Designing a minibinder for a YCII-related domain

The target is a YCII-related domain-containing protein from the Terrabacteria group.

Target sequence: MPAPPRQPDDNLGRSPPDHLTGDSEGTNNQMPTFMAIITYGDRAIRDTARPRHREYLQHLLDTGKLHESGPFTDDSGAAIVYRAADEAEARSLLENDPYSQDGALAESRLVEWNILFSSRA

Starting binder sequence: SMKLKKLKELFKFVVEKLRYYNDKFDEMILAGKNNAQSQYYFGMASYLSPIVLKITKLIKEEEAK

Modelled complex:
Amino acid sequence: MPAPPRQPDDNLGRSPPDHLTGDSEGTNNQMPTFMAIITYGDRAIRDTARPRHREYLQHLLDTGKLHESGPFTDDSGAAIVYRAADEAEARSLLENDPYSQDGALAESRLVEWNILFSSRA
Amino acid sequence: SMKLKKLKELFKFVVEKLRYYNDKFDEMILAGKNNAQSQYYFGMASYLSPIVLKITKLIKEEEAK
Repeated sequence: MPAPPRQPDDNLGRSPPDHLTGDSEGTNNQMPTFMAIITYGDRAIRDTARPRHREYLQHLLDTGKLHESGPFTDDSGAAIVYRAADEAEARSLLENDPYSQDGALAESRLVEWNILFSSRA
Repeated sequence: SMKLKKLKELFKFVVEKLRYYNDKFDEMILAGKNNAQSQYYFGMASYLSPIVLKITKLIKEEEAK
């Protein structure tokens, strides 16, 4: 009676990028993301700062520090999602925004955010 | 005062122009149009912004009298 065929080894059933994890510096570490929800204050102050705010966000985008940003459709405020090493850096990015510097914001909230579902590649 | 009233009228005039260019830029970007025309609107807003800041300073100085 011939022996049954051997099952192939299943080297891929456990963990996809195993050789990049766990030993020397091989942690698959992605830069954390932080969401700022900002609420606009005085309209004239905001309008005055808007071009500098846009330049600032473009610079953050160009240097890998901005994931995405956009104003809410009711014009009440915006979401700004930073890529930062930690909350202290993210808070510094928010505080350095011309909107923050000029006093254009009535409120802001900053929270670390895990992007669990996204249609972006 | 008359001077303060004239400064506030100038402020309103320039801020309304600045708001127009800010809004036109946003309108174009939302429509997927980031081109020479959108750059013109952005440039105009960037040009007017420091002018509004200067008028604001003059208003604050006049209010302190």

All structures and binding effects here are computed predictions, which only experiments could confirm.

Q: In the binder's second helix, F42 rests against target P51, R54 and E55, and S49 hydrogen-bonds to the backbone of target T48. What does F42L+S49A do?

A: It is predicted to be harmless, and the starting design stays. L42 reaches only target P51, and A49 leans on T48. The binder shifts, losing its F11 contact and D23 salt bridges, so the contacts do not explain the tie.

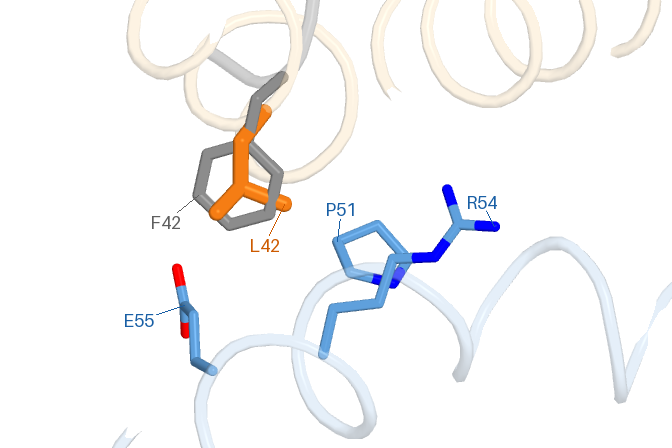
F42L beside target P51, R54 and E55, with the old side chain gray, the new one orange and target residues blue. Here and below, any dashes link polar atoms that lie close in one sampled model; the discussion ignores those that don't recur across predictions.

Q: Binder F25, in the first helix, lies against target R54, while A45 and S46 graze target P51, and S46 also E55. How does F25Q+A45V+S46W fare?

A: Predicted binding is weaker, and the swaps are dropped. The variant has no reliable placement, perhaps because larger side chains at 45 and 46 crowd the target.

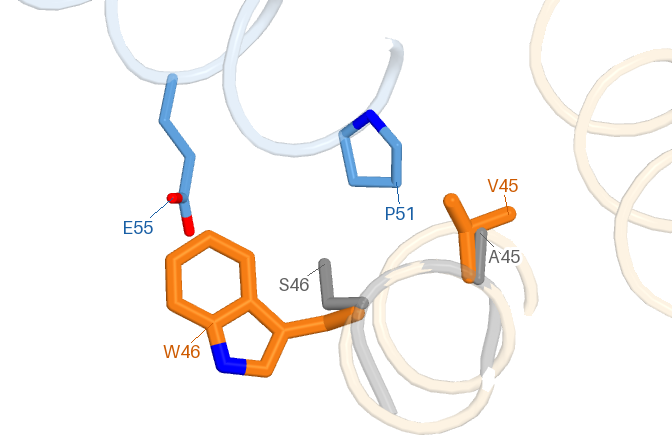
S46W and A45V near target P51 and E55, with the variant overlaid on the earlier pose.

Q: Binder F11 touches target A44, and M28 has no lasting target contact. What comes of F11Y+M28E?

A: The pair is predicted to be helpful and gives the best design so far. Y11 still meets target A44, and binder N22 gains a hydrogen bond to target D47. Glutamate may suit this arginine-rich site even from a distance, but neither swap is isolated.

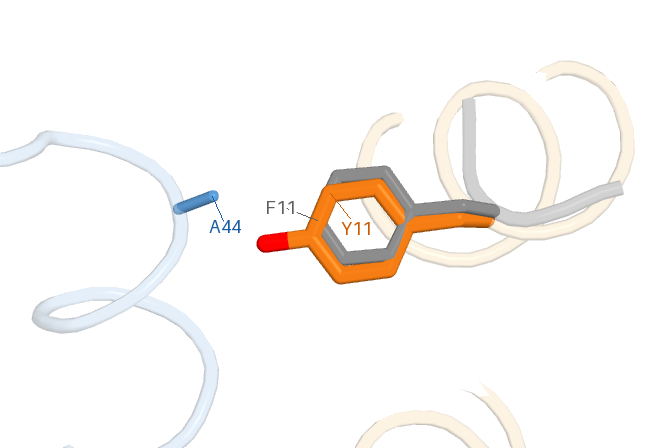
F11Y beside target A44.

Q: Binder L18 sits against target D47 and T48, and F42 against P51, R54 and E55. What about L18V+F42H?

A: Predicted binding is much stronger, making this the best design so far. H42 keeps the old ring's contacts and adds a hydrogen bond to target E55, while V18 only brushes D47. Binder S49 now rests on target T48 without its hydrogen bond. A polar ring plausibly suits these charged neighbors, though V18 may contribute.

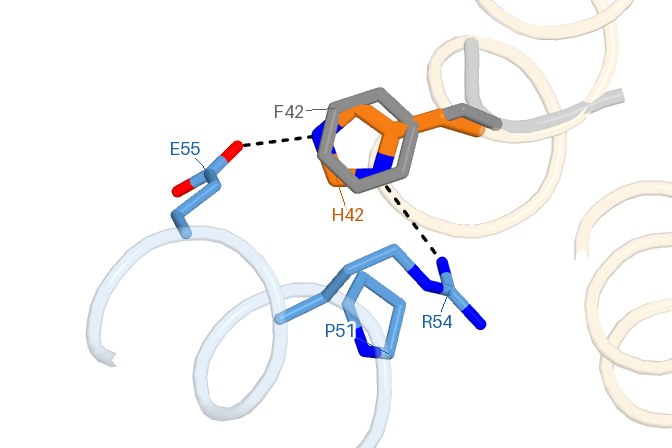
F42H among target P51, R54 and E55.

Q: Binder V15 contacts target A44, D26 forms salt bridges with target R50 and R54, and V52 contacts target T48. How does V15I+D26A+V52A compare?

A: It is predicted to be very harmful and is set aside. All three new side chains merely skim the target, and binder Y11 leaves target A44. Losing both charge pairing and close nonpolar fit probably accounts for it.

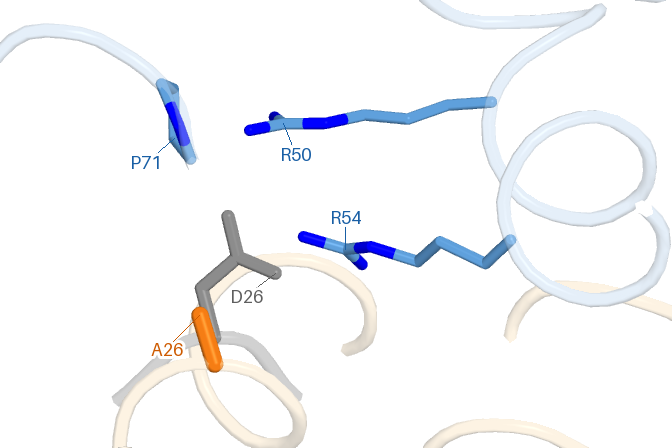
D26A near target R50, R54 and P71.

Q: Binder R19 forms a salt bridge with target D47 and lies against the like-charged R43, while binder D26 pairs with target R50 and R54. What follows from R19K+D26V?

A: Predicted binding is far weaker, with no dependable docking, so neither swap stays. Lysine keeps the charge but lacks arginine's broad hydrogen-bonding group, and valine cannot form salt bridges. Either could matter.

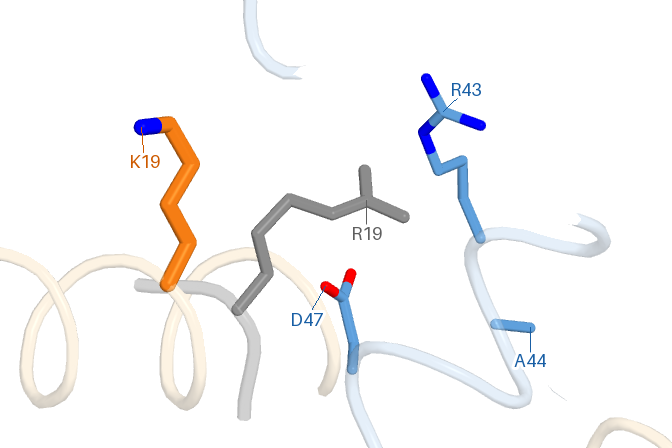
R19K near target R43, A44 and D47.

Q: Binder M2 makes no regular target contact, and L53 touches target T48. What is the effect of M2E+L53I?

A: The swaps are predicted to be harmless but are not kept. E2 stays off the interface, and I53 still touches target T48, as suits a similar nonpolar side chain.

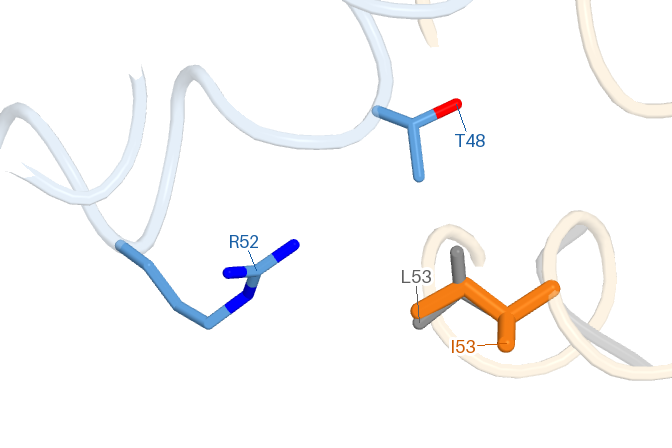
L53I near target T48 and R52.

Q: Binder A36 lies off the interface, and S49 rests on target T48. What does A36P+S49A do?

A: Predicted binding is about the same, and the best design so far stands. A49 holds the contact with target T48, though binder V52 loses its own. The serine hydroxyl appears dispensable.

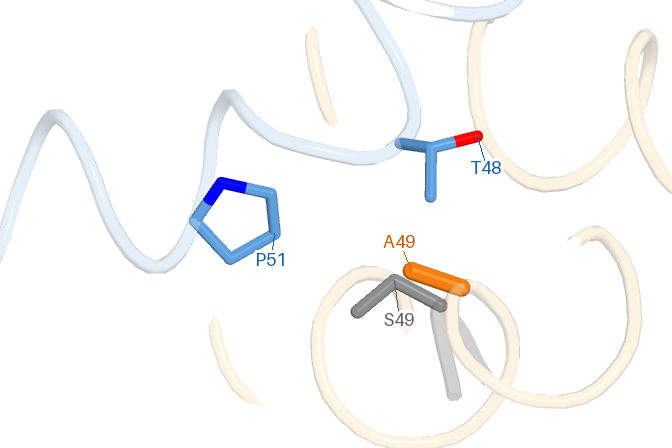
S49A near target T48 and P51.

Q: Binder F25 lies against target R54, and H42 meets target P51, R54 and E55, hydrogen-bonding to E55. How does F25Y+H42F fare?

A: It is predicted to be harmful and is discarded. Both new rings keep the same neighbors, but phenylalanine cannot hydrogen-bond to target E55, a likely cost. Binder D23 also loses its salt bridge to target R50.

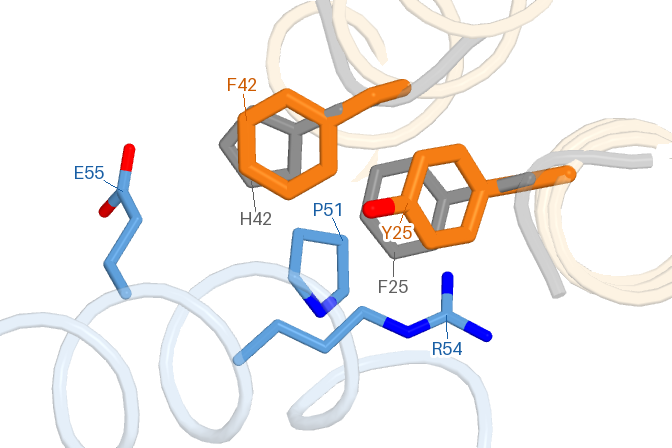
H42F and F25Y beside target P51, R54 and E55.

Q: What about M2E+H42F, changing the binder's noncontacting M2 and the histidine bonded to target E55?

A: Predicted binding is weaker, so H42 stays. F42 touches target R54 and E55 without hydrogen bonding. Binder N22 loses a hydrogen bond to target R54, and binder D23 and D26 release target R50. Since M2E was tolerated earlier, H42F is the likelier cause.

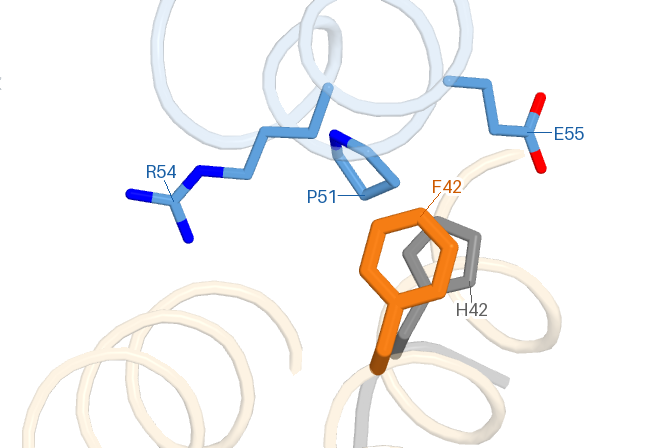
H42F beside target P51, R54 and E55.

Q: Binder R19 pairs with target D47, S46 grazes target P51 and E55, and S49 touches target T48. What comes of R19D+S46P+S49T?

A: This variant is predicted to be very harmful and goes no further. Its position on the target is uncertain. Aspartate could repel target D47, and proline could disrupt the binder's second helix.

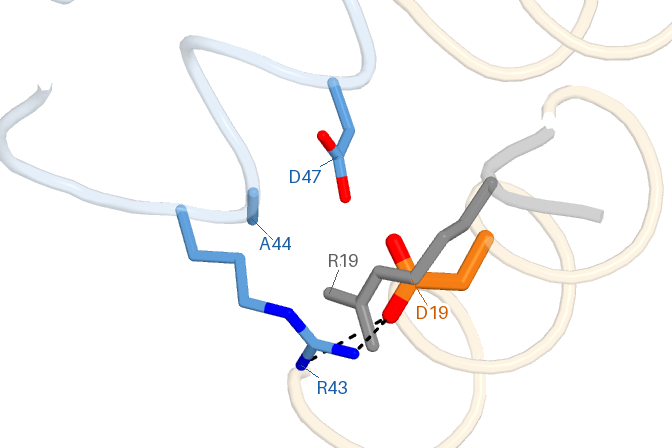
R19D near target R43, A44 and D47.

Q: Binder K6 is off the interface, Y11 touches target A44, and H42 bonds to target E55. How does K6L+Y11R+H42F compare?

A: Predicted binding is much weaker, and nothing carries forward. Neither L6 nor R11 engages the target, F42 lacks the hydrogen bond, and binder D23 loses target R50. Weakening both ends of the interface may compound the cost.

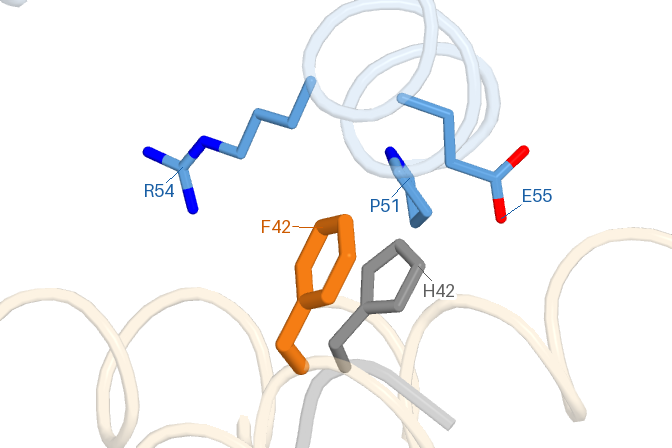
H42F near target P51, R54 and E55.

Q: What does K6L+Y11R+L53K do, replacing the binder's noncontacting K6, Y11 at target A44 and L53 at target T48?

A: It is predicted to be harmful and is not adopted. K53 keeps target T48 and forms a salt bridge with D102, but nears the positive R52. Binder S49 regains its hydrogen bond, while D23 loses target R50. R11 again finds no partner, and the gains apparently fall short of the losses.

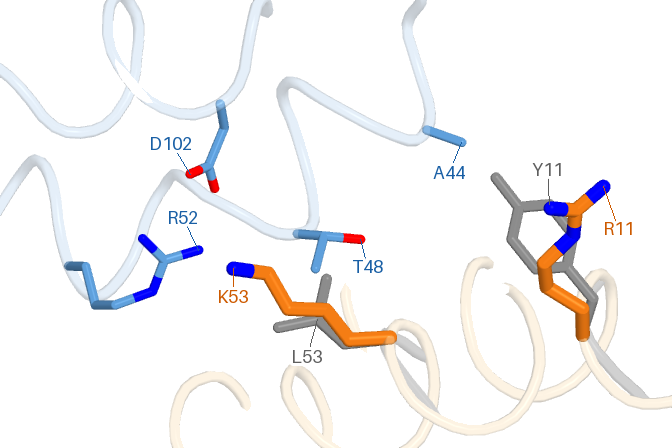
L53K and Y11R with target A44, T48, R52 and D102.

Q: With binder Y11 against target A44 and H42 bonded to target E55, what follows from Y11A+H42F?

A: Predicted binding is weaker, so both originals remain. A11 seems too short to reach target A44, and F42 offers no hydrogen bond. The binder moves, losing a hydrogen bond from N22 to target R54 and the salt bridge from D23 to target R50.

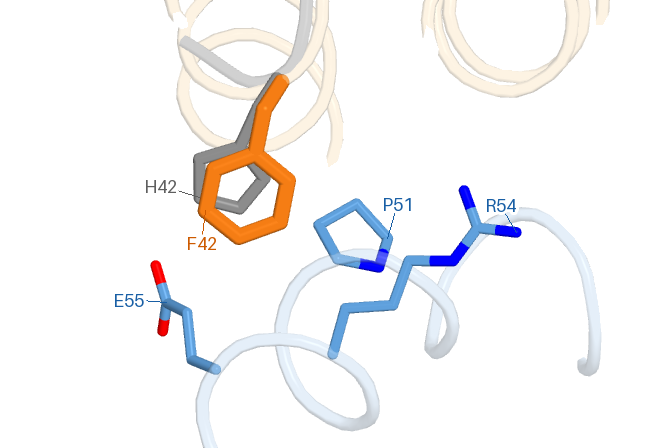
H42F near target P51, R54 and E55, with the old binder overlaid on the new pose.

Q: Binder N22 hydrogen-bonds to target D47 and R54 and touches R50. Binder A45 grazes target P51, and V52 meets target T48. How does N22R+A45F+V52L fare?

A: It is predicted to be very harmful and is dropped. No trustworthy arrangement emerges. Every swap adds bulk, and R22 would put positive charge between target arginines, so crowding and repulsion are both plausible.

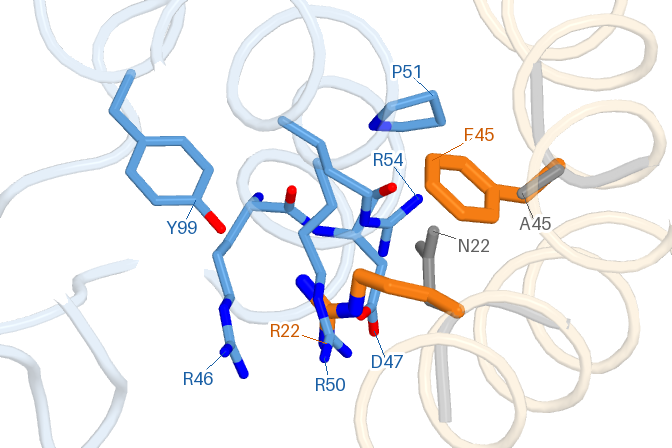
N22R and A45F near target D47, R50, P51 and R54, with the variant overlaid on the earlier pose.

Q: Binder D23 pairs with target R50, F25 touches target R54, and V52 touches target T48. What about D23E+F25Y+V52Y?

A: Predicted binding is far weaker, and the variant is left behind. E23 loses the salt bridge, Y25 stays on target R54, and Y52 spans target A44 and T48. That large ring may displace the first helix, since binder Y11 and V15 leave target A44 and R19 no longer nestles against D47.

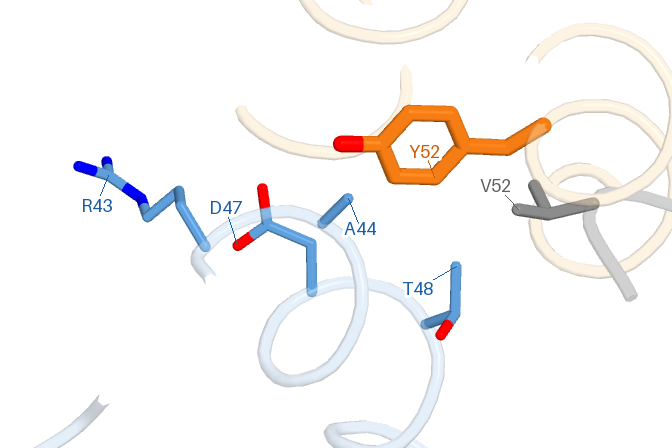
V52Y near target R43, A44, D47 and T48.

Q: Binder F25 lies against target R54, and A45 just reaches target P51. What is the effect of F25W+A45R?

A: The pair is predicted to be very harmful and is not kept. The binder cannot be placed with confidence. Both side chains grow, and R45 brings positive charge toward an already positive surface, which may explain it.

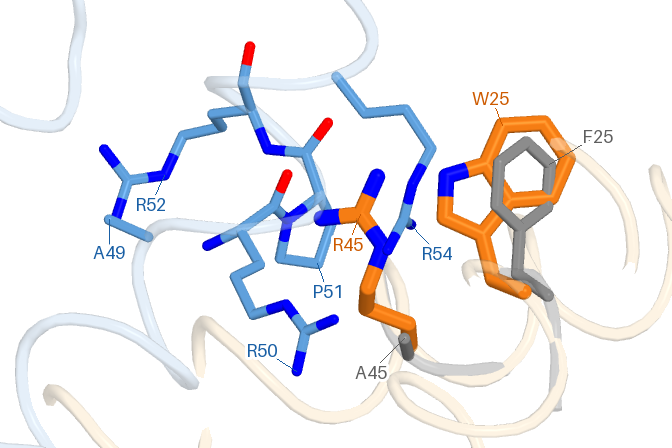
A45R and F25W near target R50, P51, R52 and R54, with the variant overlaid on the earlier pose.

Q: Binder F25 touches target R54, binder P50 has no stable target contact, and L53 meets target T48. What does F25E+P50G+L53I do?

A: Predicted binding is stronger, and this becomes the best design so far. E25 lies along target R54 and adds a salt bridge, G50 stays off the interface, and I53 skims target T48 and R52. The binder resettles, giving up its salt bridges to target R50 and a hydrogen bond from N22 to target R54. The new charge pair may help, as may removing proline from a helix.

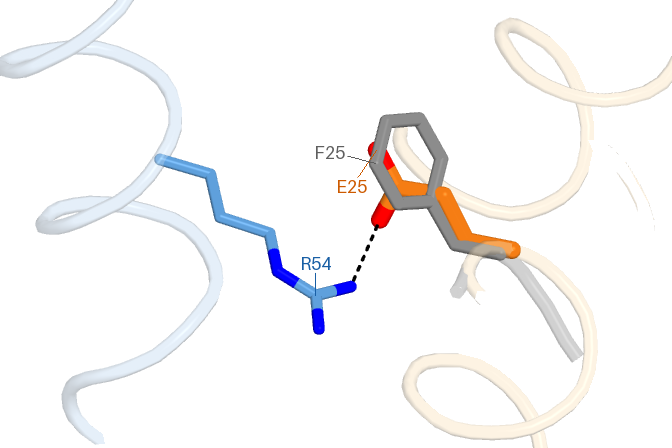
F25E beside target R54.

Q: Binder E28 is off the interface, while H42 now touches target P51 and hydrogen-bonds to E55. How does E28L+H42F compare?

A: It is predicted to be harmful and is not adopted. L28 finds no partner, and F42 keeps its neighbors but lacks the hydrogen bond. As the binder shifts, D23 and D26 regain target R50, while N22 loses its backbone hydrogen bond to target R54. The restored salt bridges apparently cannot compensate.

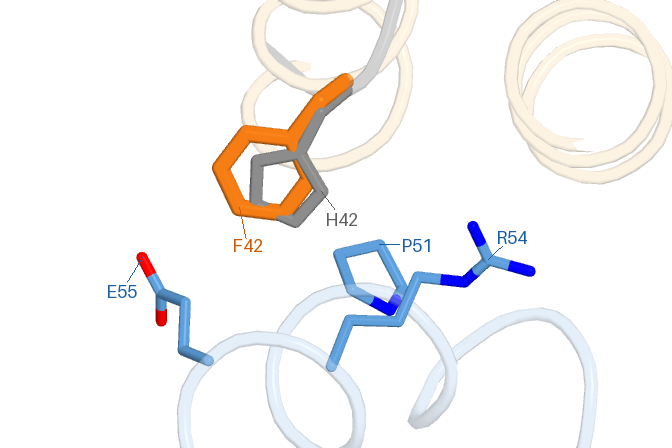
H42F near target P51, R54 and E55, with the old binder overlaid on the new pose.

The best design overall carries F11Y+L18V+F25E+M28E+F42H+P50G+L53I. Its interface is confidently modelled, and its predicted binding is much stronger than the starting design's.

Final binder sequence: SMKLKKLKELYKFVVEKVRYYNDKEDEEILAGKNNAQSQYYHGMASYLSGIVIKITKLIKEEEAK

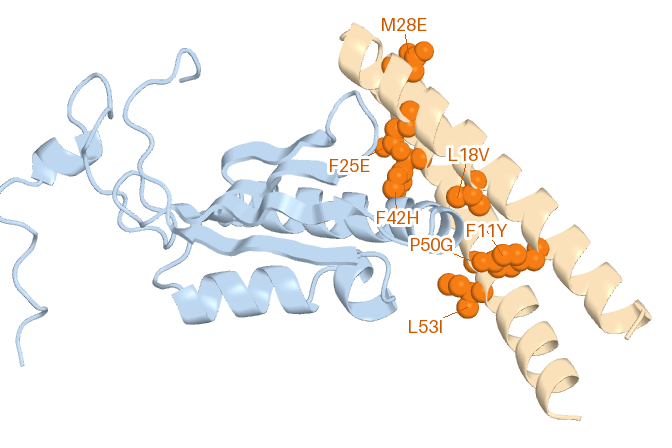
The final complex, with the target pale blue, the binder pale orange and side chains that differ from the start as orange spheres.

Q: What does this target want from a binder?

A: The predictions favor polar partners along its charged helical face. On the binder, that means histidine at 42 for target E55, acidic residues at 25 and 26 for target R54, arginine at 19 for target D47, and asparagine at 22 for hydrogen bonds to both D47 and R54. Salt bridges to target R50 appear optional. Binder Y11 and V15 cover target A44, while a small residue at 49 and valine at 52 fit against target T48.

Because swaps came in groups, the cautions are inferences. The predictions argue against returning binder position 42 to phenylalanine, removing the acid at 26, replacing R19 or N22, putting alanine or arginine at 11, enlarging 45, placing tryptophan or proline at 46, or changing the size of V52.